Client: The target is a bacterial ribbon-helix-helix domain-containing protein.

Target sequence: MCHIFAGQNPENYAFETRSIRLMGHTTSIRLESKFWEVLEKISASQNLTMAKFVSQLYEEALDIHGEITNFASLLRCCCINFLEPEFNHSQLVEESGARSSGFAASA

Starting binder: PTEEEFQELFARLESLRRRARALGVSSEMPSDLLEDLQVNYDAYRRHKRAGTMSLQQLEYDFRKPAAYLRSQAERVQAELEAAAQ

A model of the two together, with the target as the first chain:
Amino acid sequence: MCHIFAGQNPENYAFETRSIRLMGHTTSIRLESKFWEVLEKISASQNLTMAKFVSQLYEEALDIHGEITNFASLLRCCCINFLEPEFNHSQLVEESGARSSGFAASA
Amino acid sequence: PTEEEFQELFARLESLRRRARALGVSSEMPSDLLEDLQVNYDAYRRHKRAGTMSLQQLEYDFRKPAAYLRSQAERVQAELEAAAQ
Repeated sequence: MCHIFAGQNPENYAFETRSIRLMGHTTSIRLESKFWEVLEKISASQNLTMAKFVSQLYEEALDIHGEITNFASLLRCCCINFLEPEFNHSQLVEESGARSSGFAASA
Repeated sequence: PTEEEFQELFARLESLRRRARALGVSSEMPSDLLEDLQVNYDAYRRHKRAGTMSLQQLEYDFRKPAAYLRSQAERVQAELEAAAQ
């Protein structure tokens, strides 16, 4: 058994339930703390609050697929994709930079 | 988080929004943070009124999200201080 996994801090997988407005409705989303941590990093790279990133992702997924049956699973998979070594982080930053260029141009 | 801590964070974010407007900064971040805090606070009040909030719930569902919002407020404040130079 690998001590790295079984011996990790239990706080890493403690559940957090966050209230986020999705499509005009307040929705409670329950994820393990590590996933919230990654979502905060993803949203920061796009110059969005975590809740705004999550709500925009929800709307985009609904637009593409017509329905969402397991949004928590979608969020976890997004976190895993973001952490993979071959994820295109520069494309994500480029889209975020385009949104914030008006803000940054004031320098 | 206590009621006082929520109110202090609301006041801080409102002040940051006013300062951003006074400096002509077009960021949506202060308004987005205020909305996110309001959603969190409304959920907090519902659970508190129900009288069933556990210490685990208070810590993980309300204190940690509020701490995140506070860290984002500090980041916005630093950006506005830089813009004011």

Consultant: Every structure and binding outcome here is a computed prediction, not a measurement.

Client: What's the verdict on swapping the binder's methionine 29 to leucine, valine 39 to arginine and tyrosine 60 to leucine?

Consultant: Unfavourable, with far weaker predicted binding. No reliable complex emerges. In the parent, Met29 rests on target Leu48, Val39 on target Ser19, Ile20 and Arg21, and Tyr60 on target Ala14 and Glu16. Arginine may repel Arg21, but the swaps can't be separated.

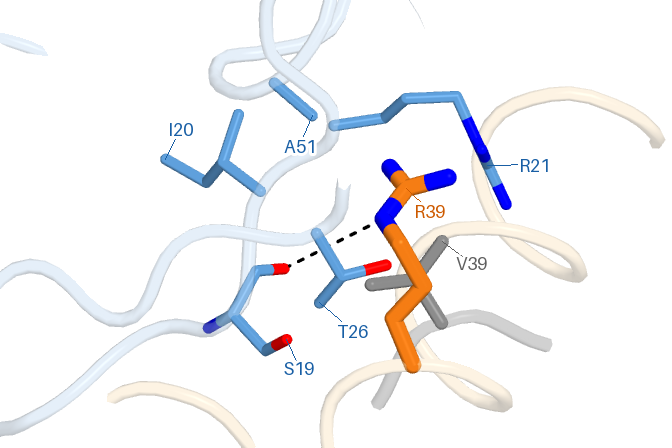
Valine 39 to arginine near target Ser19, Ile20 and Arg21, with the old side chain gray, the new orange and target residues blue. Throughout, dashed lines are the polar contacts of just the one model drawn; only those that persist from model to model count as bonds in the text.

Client: Estimate the effect of valine 39 to glutamine, tyrosine 60 to lysine and proline 65 to tryptophan.

Consultant: It likely impairs binding. Gln39 hydrogen-bonds to the target's Arg21 backbone but leaves Ser19 and Ile20. Lys60 trades packing for a salt bridge to target Glu11, while Trp65 keeps target Arg18 and adds Met50. The new contacts apparently don't repay the losses.

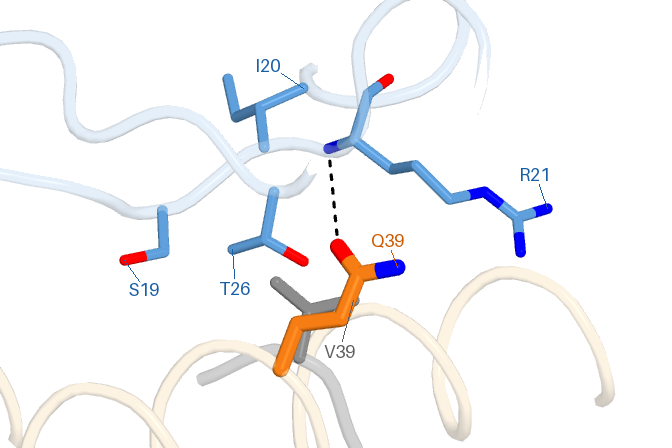
Valine 39 to glutamine beside target Ser19, Ile20 and Arg21.

Client: Up, down or flat after aspartate 61 to asparagine?

Consultant: Down, by prediction. Both residues touch target Thr17 and hydrogen-bond to its backbone, so contacts don't explain it. Perhaps the negative charge matters.

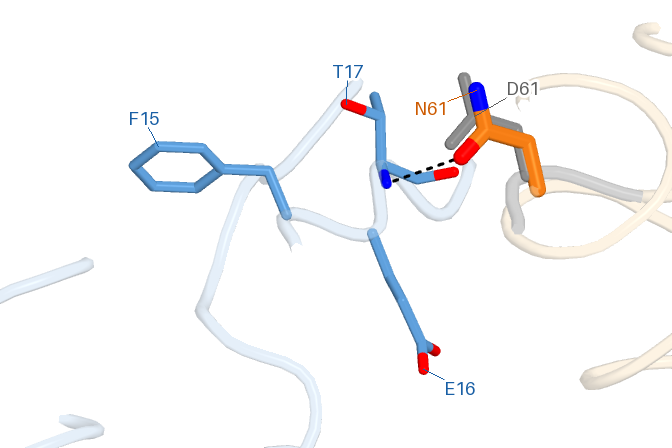
Aspartate 61 to asparagine beside target Thr17.

Client: Would aspartate 36 to glutamate make a stronger or weaker binder?

Consultant: Neither; it's predicted to be comparable. The longer acid, in binder helix 2, keeps a hydrogen bond to target Thr49 and contact with Ala51. An added bond to Ala51's backbone brings no clear gain.

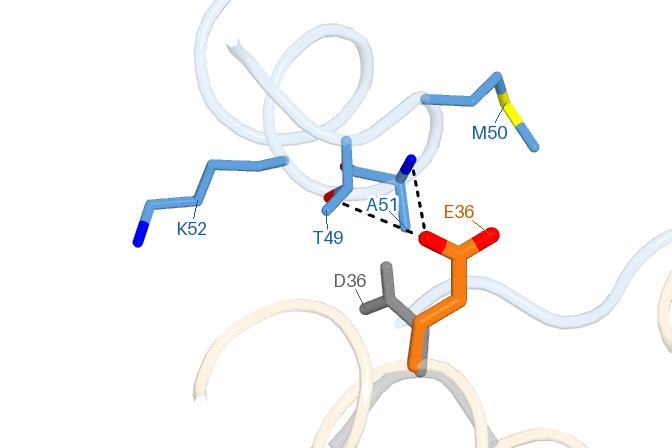
Aspartate 36 to glutamate beside target Thr49 and Ala51.

Client: Do proline 30 to alanine, aspartate 36 to glutamate and lysine 64 to arginine together hurt binding?

Consultant: No, they're predicted to help, and this becomes the parent. Arg64, in helix 3, forms salt bridges with target Glu11 and Glu16, where lysine had Glu16 and a hydrogen bond to Ser33. Arginine's broad charged tip suits paired acids. Ala30 has no lasting target contact but may steady helix 2. Glu36 was neutral alone, and no swap can claim sole credit.

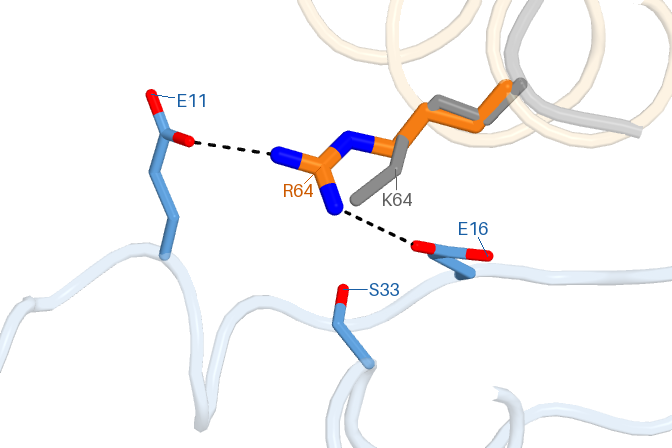
Lysine 64 to arginine near target Glu11, Glu16 and Ser33.

Client: How does glutamine 72 to methionine look?

Consultant: Unremarkable, with predicted binding unchanged. Neither side chain, in helix 3, consistently reaches the target.

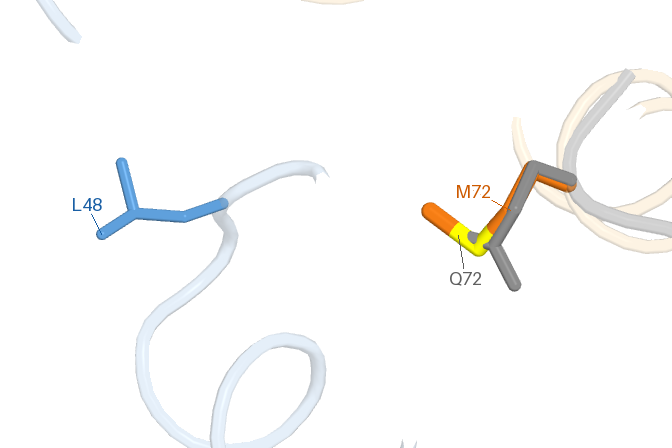
Glutamine 72 to methionine, with target Leu48.

Client: What's the verdict on glutamate 36 to tyrosine?

Consultant: Unfavourable, with weaker predicted binding. The ring lies against target Ile20, Met50 and Ala51 but gives up the hydrogen bonds to Thr49 and Ala51. Binder Asp32 also loses its salt bridge to target Lys52, and binder Tyr60 its packing. This spot seems to prefer an acid to bulk.

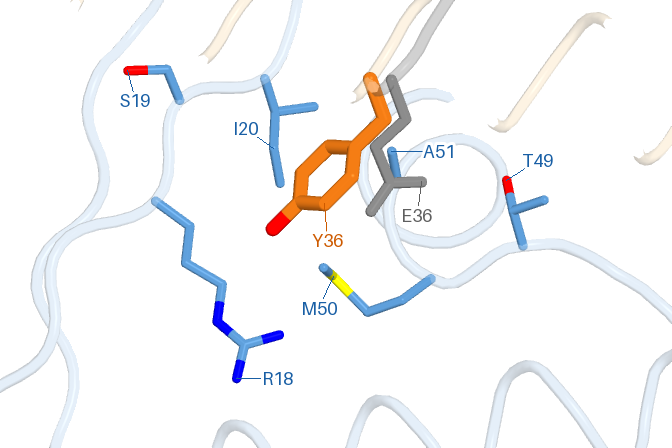
Glutamate 36 to tyrosine among target Ile20, Thr49, Met50 and Ala51.

Client: Estimate the effect of valine 39 to phenylalanine, arginine 64 to methionine and arginine 75 to lysine.

Consultant: It likely impairs binding severely, leaving no credible docking. Phenylalanine may crowd target Ser19 and Arg21, and methionine can't form Arg64's salt bridges. Binder Arg75 only grazes target Ala44 and Asn47 in the parent, making it a lesser suspect.

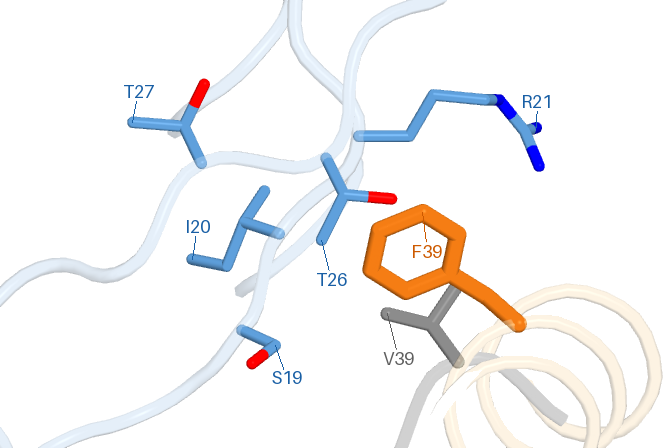
Valine 39 to phenylalanine near target Ser19 and Arg21.

Client: Up, down or flat after glutamate 28 to glutamine, aspartate 61 to serine and proline 65 to aspartate?

Consultant: Far down in the prediction, with the binder's placement uncertain. The parent's Glu28 just brushes target Ser101, whereas Asp61 holds target Thr17 and Pro65 leans on Arg18. Serine may be too short for that hold, though it isn't tested alone.

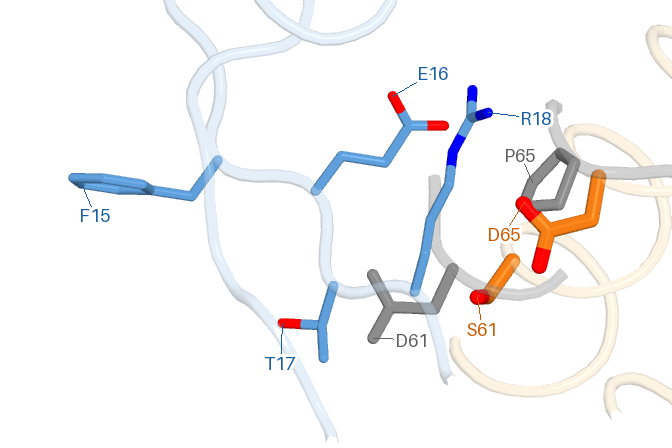
Proline 65 to aspartate and aspartate 61 to serine near target Thr17 and Arg18.

Client: Stronger or weaker with glutamate 28 to methionine, methionine 29 to glutamate and tyrosine 60 to aspartate?

Consultant: Much weaker, as modelled, without a dependable complex. Glu29 puts charge where methionine meets target Asn47 and Leu48. Asp60 replaces a ring with an acid beside target Glu16, inviting repulsion. Either could contribute.

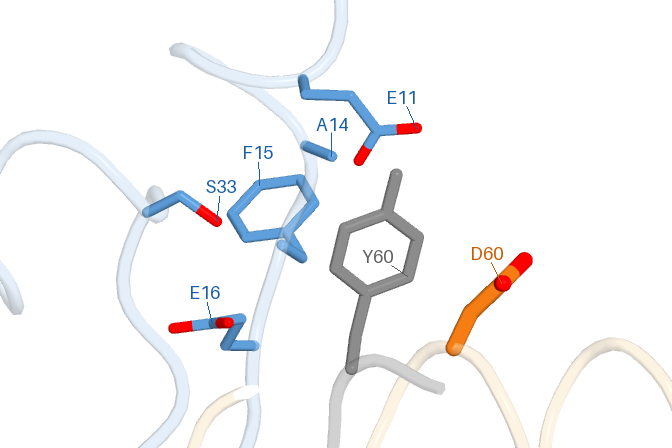
Tyrosine 60 to aspartate near target Glu11, Ala14 and Glu16.

Client: Do glutamate 35 to aspartate, glutamate 36 to valine and tyrosine 68 to tryptophan hurt?

Consultant: Yes, predicted binding suffers badly, and no convincing fit appears. Asp35 shortens the acid that pairs with target Arg21, and Val36 can't make glutamate's side-chain hydrogen bonds. Tryptophan lacks the hydroxyl of Tyr68, which lies on target Glu40 and Met50 and bonds to Met50's backbone.

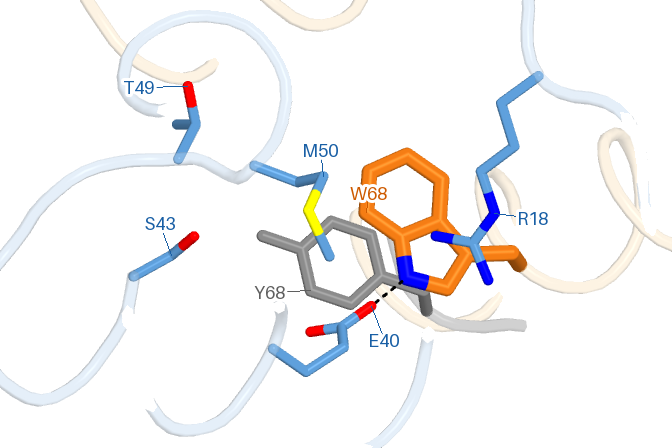
Tyrosine 68 to tryptophan near target Glu40 and Met50.

Client: How does arginine 46 to glutamate look?

Consultant: Unremarkable; expected binding holds level. Arginine only skims target Thr26 and glutamate has no stable contact, probably why reversing the charge matters little.

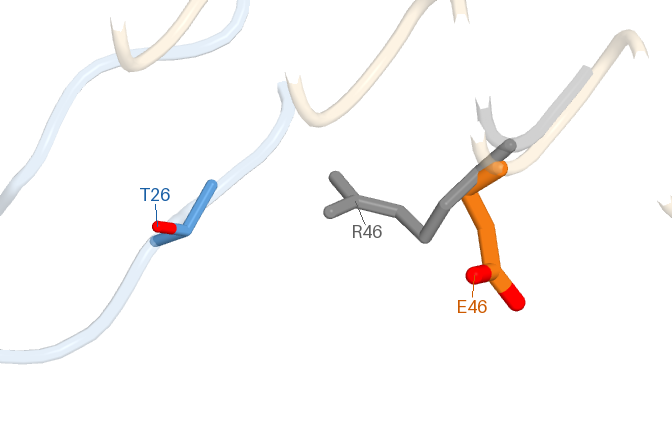
Arginine 46 to glutamate, with target Thr26.

Client: What's the verdict on glutamate 28 to aspartate, glutamate 35 to aspartate and tyrosine 68 to arginine?

Consultant: Very unfavourable for predicted binding, with no trustworthy arrangement. Asp35 may fall short of target Arg21. Arg68 could in principle pair with target Glu40, but it removes the ring that covers Met50.

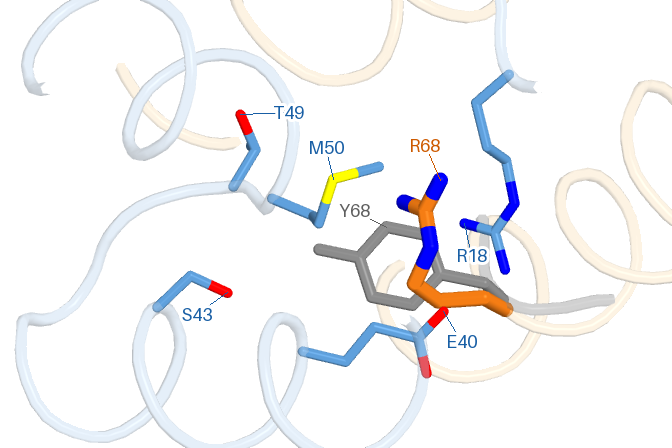
Tyrosine 68 to arginine, laid onto the parent's pose near target Glu40 and Met50.

Client: Estimate the effect of arginine 19 to glutamine, tyrosine 60 to aspartate and tyrosine 68 to arginine.

Consultant: It likely impairs binding greatly, and the docking is again unresolved. Binder Arg19, in helix 1, has no regular target contact, so losing both interface tyrosines is the more plausible cause.

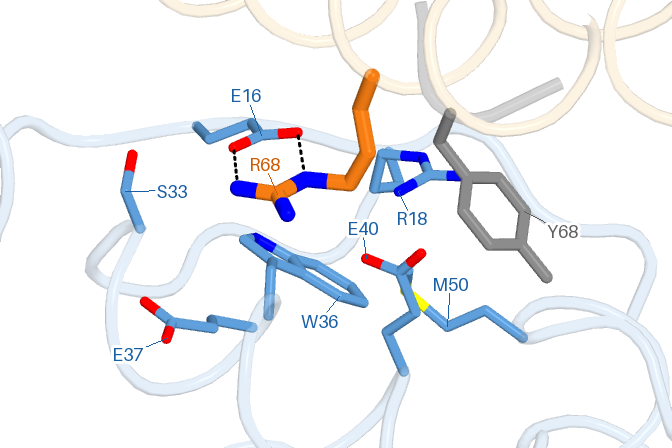
Tyrosine 68 to arginine, with target Arg18, Glu40 and Met50.

Client: Up, down or flat after proline 65 to threonine?

Consultant: Up, by prediction, making this the parent. Threonine only grazes target Arg18, where proline sat against it. Binder Asn40 gains contact with target Ser19 and a hydrogen bond to its backbone. Meanwhile the binder's Glu36, Tyr60 and Arg64 lose their links to target Thr49, Ala14 and Glu11, respectively. That exchange doesn't obviously explain the gain; removing proline may let helix 3 settle better.

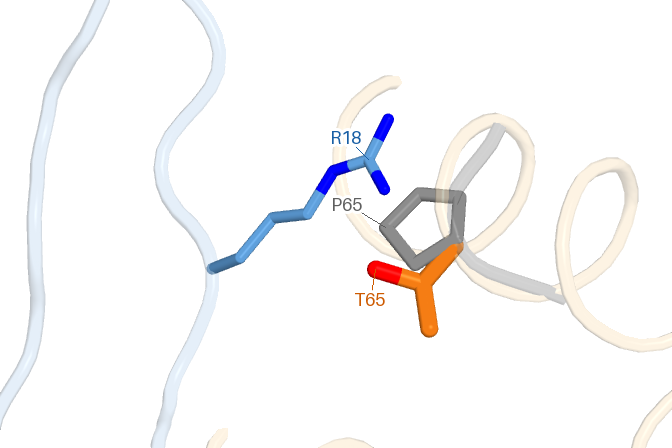
Proline 65 to threonine beside target Arg18.

Client: Would asparagine 40 to tyrosine make a stronger or weaker binder?

Consultant: Far weaker, as computed. The hydrogen bond to target Ser19's backbone goes, and the ring scarcely meets Thr17 and Ser19. Extra packing elsewhere doesn't compensate. A small amide seems to suit this strand better.

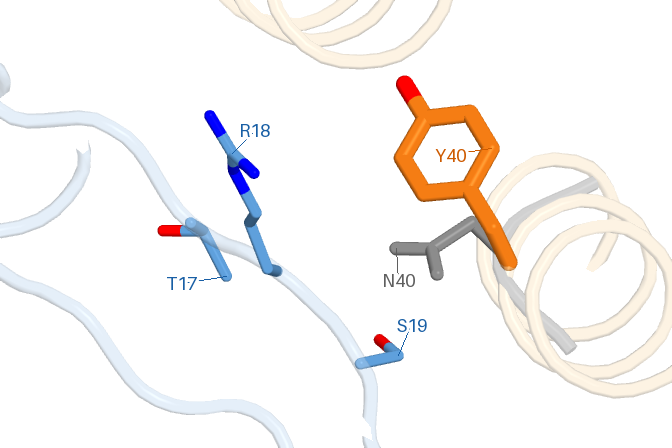
Asparagine 40 to tyrosine beside target Thr17 and Ser19.

Client: Do glutamate 35 to alanine, alanine 43 to aspartate and tyrosine 68 to tryptophan hurt?

Consultant: Yes, predicted binding drops sharply. Asp43 gains hydrogen bonds to target Ser19 and Ser28, but Ala35 loses the salt bridge to target Arg21. Trp68 still covers target Glu40 and Met50, without the backbone bond. Those losses may dominate, but none is isolated.

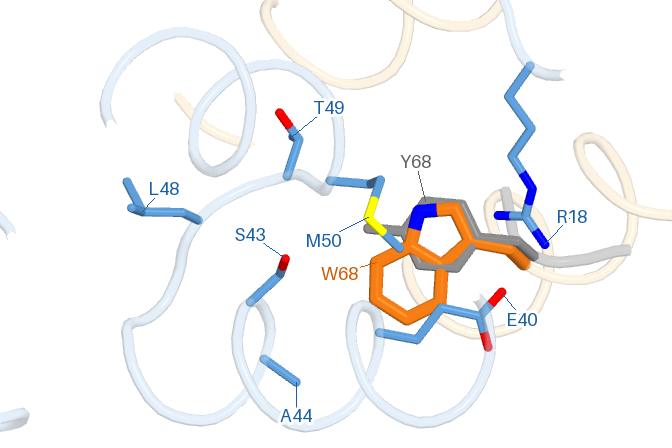
Tyrosine 68 to tryptophan against target Glu40 and Met50.

Client: How do leucine 33 to tyrosine, valine 39 to lysine and tyrosine 60 to leucine look?

Consultant: Very poor; predicted binding deteriorates and no firm pose is found. The parent's Leu33, Val39 and Tyr60 rest on target Thr49, Ser19 and Glu16, respectively. All three are altered at once, and lysine may also repel target Arg21.

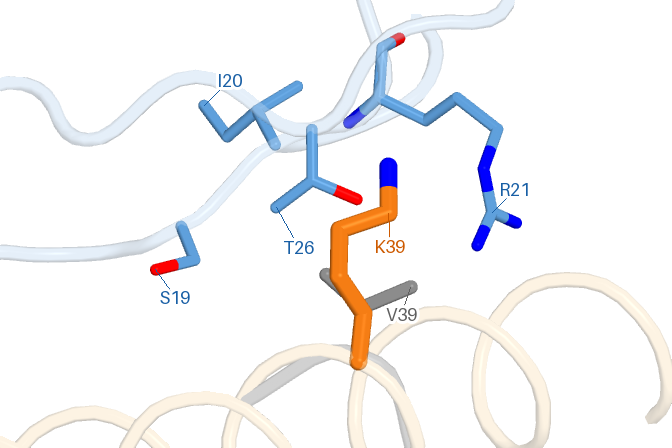
Valine 39 to lysine, laid onto the parent's pose near target Ser19 and Arg21.

Client: What's the verdict on arginine 46 to tyrosine?

Consultant: Neutral, with predicted binding unchanged. Neither residue engages the target steadily, so the parent stays.

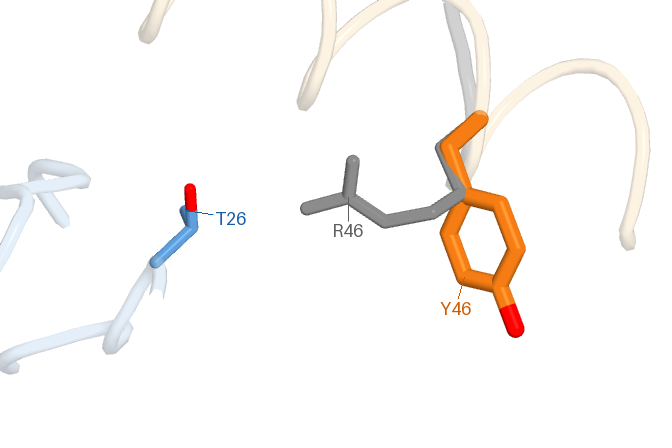
Arginine 46 to tyrosine, with target Thr26.

Client: Which design is best overall?

Consultant: The one carrying proline 30 to alanine, aspartate 36 to glutamate, lysine 64 to arginine and proline 65 to threonine. It's predicted to bind far better than the start, with a confidently modelled interface.

Its sequence: PTEEEFQELFARLESLRRRARALGVSSEMASDLLEELQVNYDAYRRHKRAGTMSLQQLEYDFRRTAAYLRSQAERVQAELEAAAQ

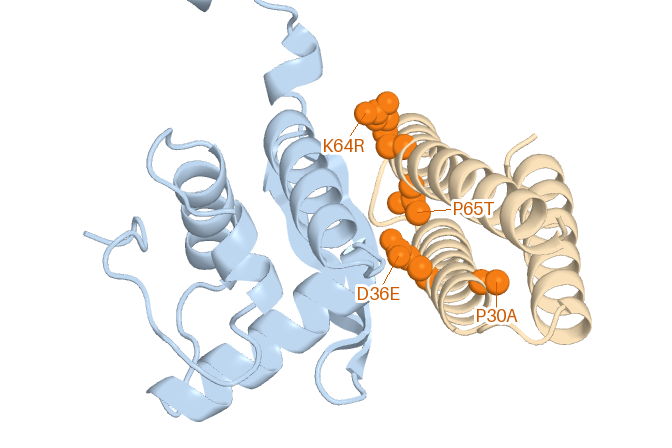
The final complex, with the target pale blue, the binder pale orange and changed side chains as orange spheres.

Client: What does this target want from a binder?

Consultant: The predictions favor two helices combining compact packing with well-placed polar groups. On binder helix 2, that means hydrophobic Met29 and Leu33 against target Leu48 and Thr49, acids at 32 and 35 for target Lys52 and Arg21, and an acid at 36 beside target Ala51. Small Val39 and hydrogen-bonding Asn40 meet target Ser19.

On helix 3, they favor Tyr60 and positively charged Arg64 against target Glu16, although Arg64 also lies near the like-charged Arg18. Asp61 bonds to target Thr17's backbone, threonine beats proline at 65, and Tyr68 gives target Met50 both a ring and a hydrogen bond.

They argue against tyrosine at 36 or 40 and asparagine at 61. Enlarging Val39 or replacing Glu35, Tyr60 or Tyr68 also looks risky, though that evidence comes only from combined swaps. Positions 46 and 72 tolerate the swaps tried but offer no predicted gain.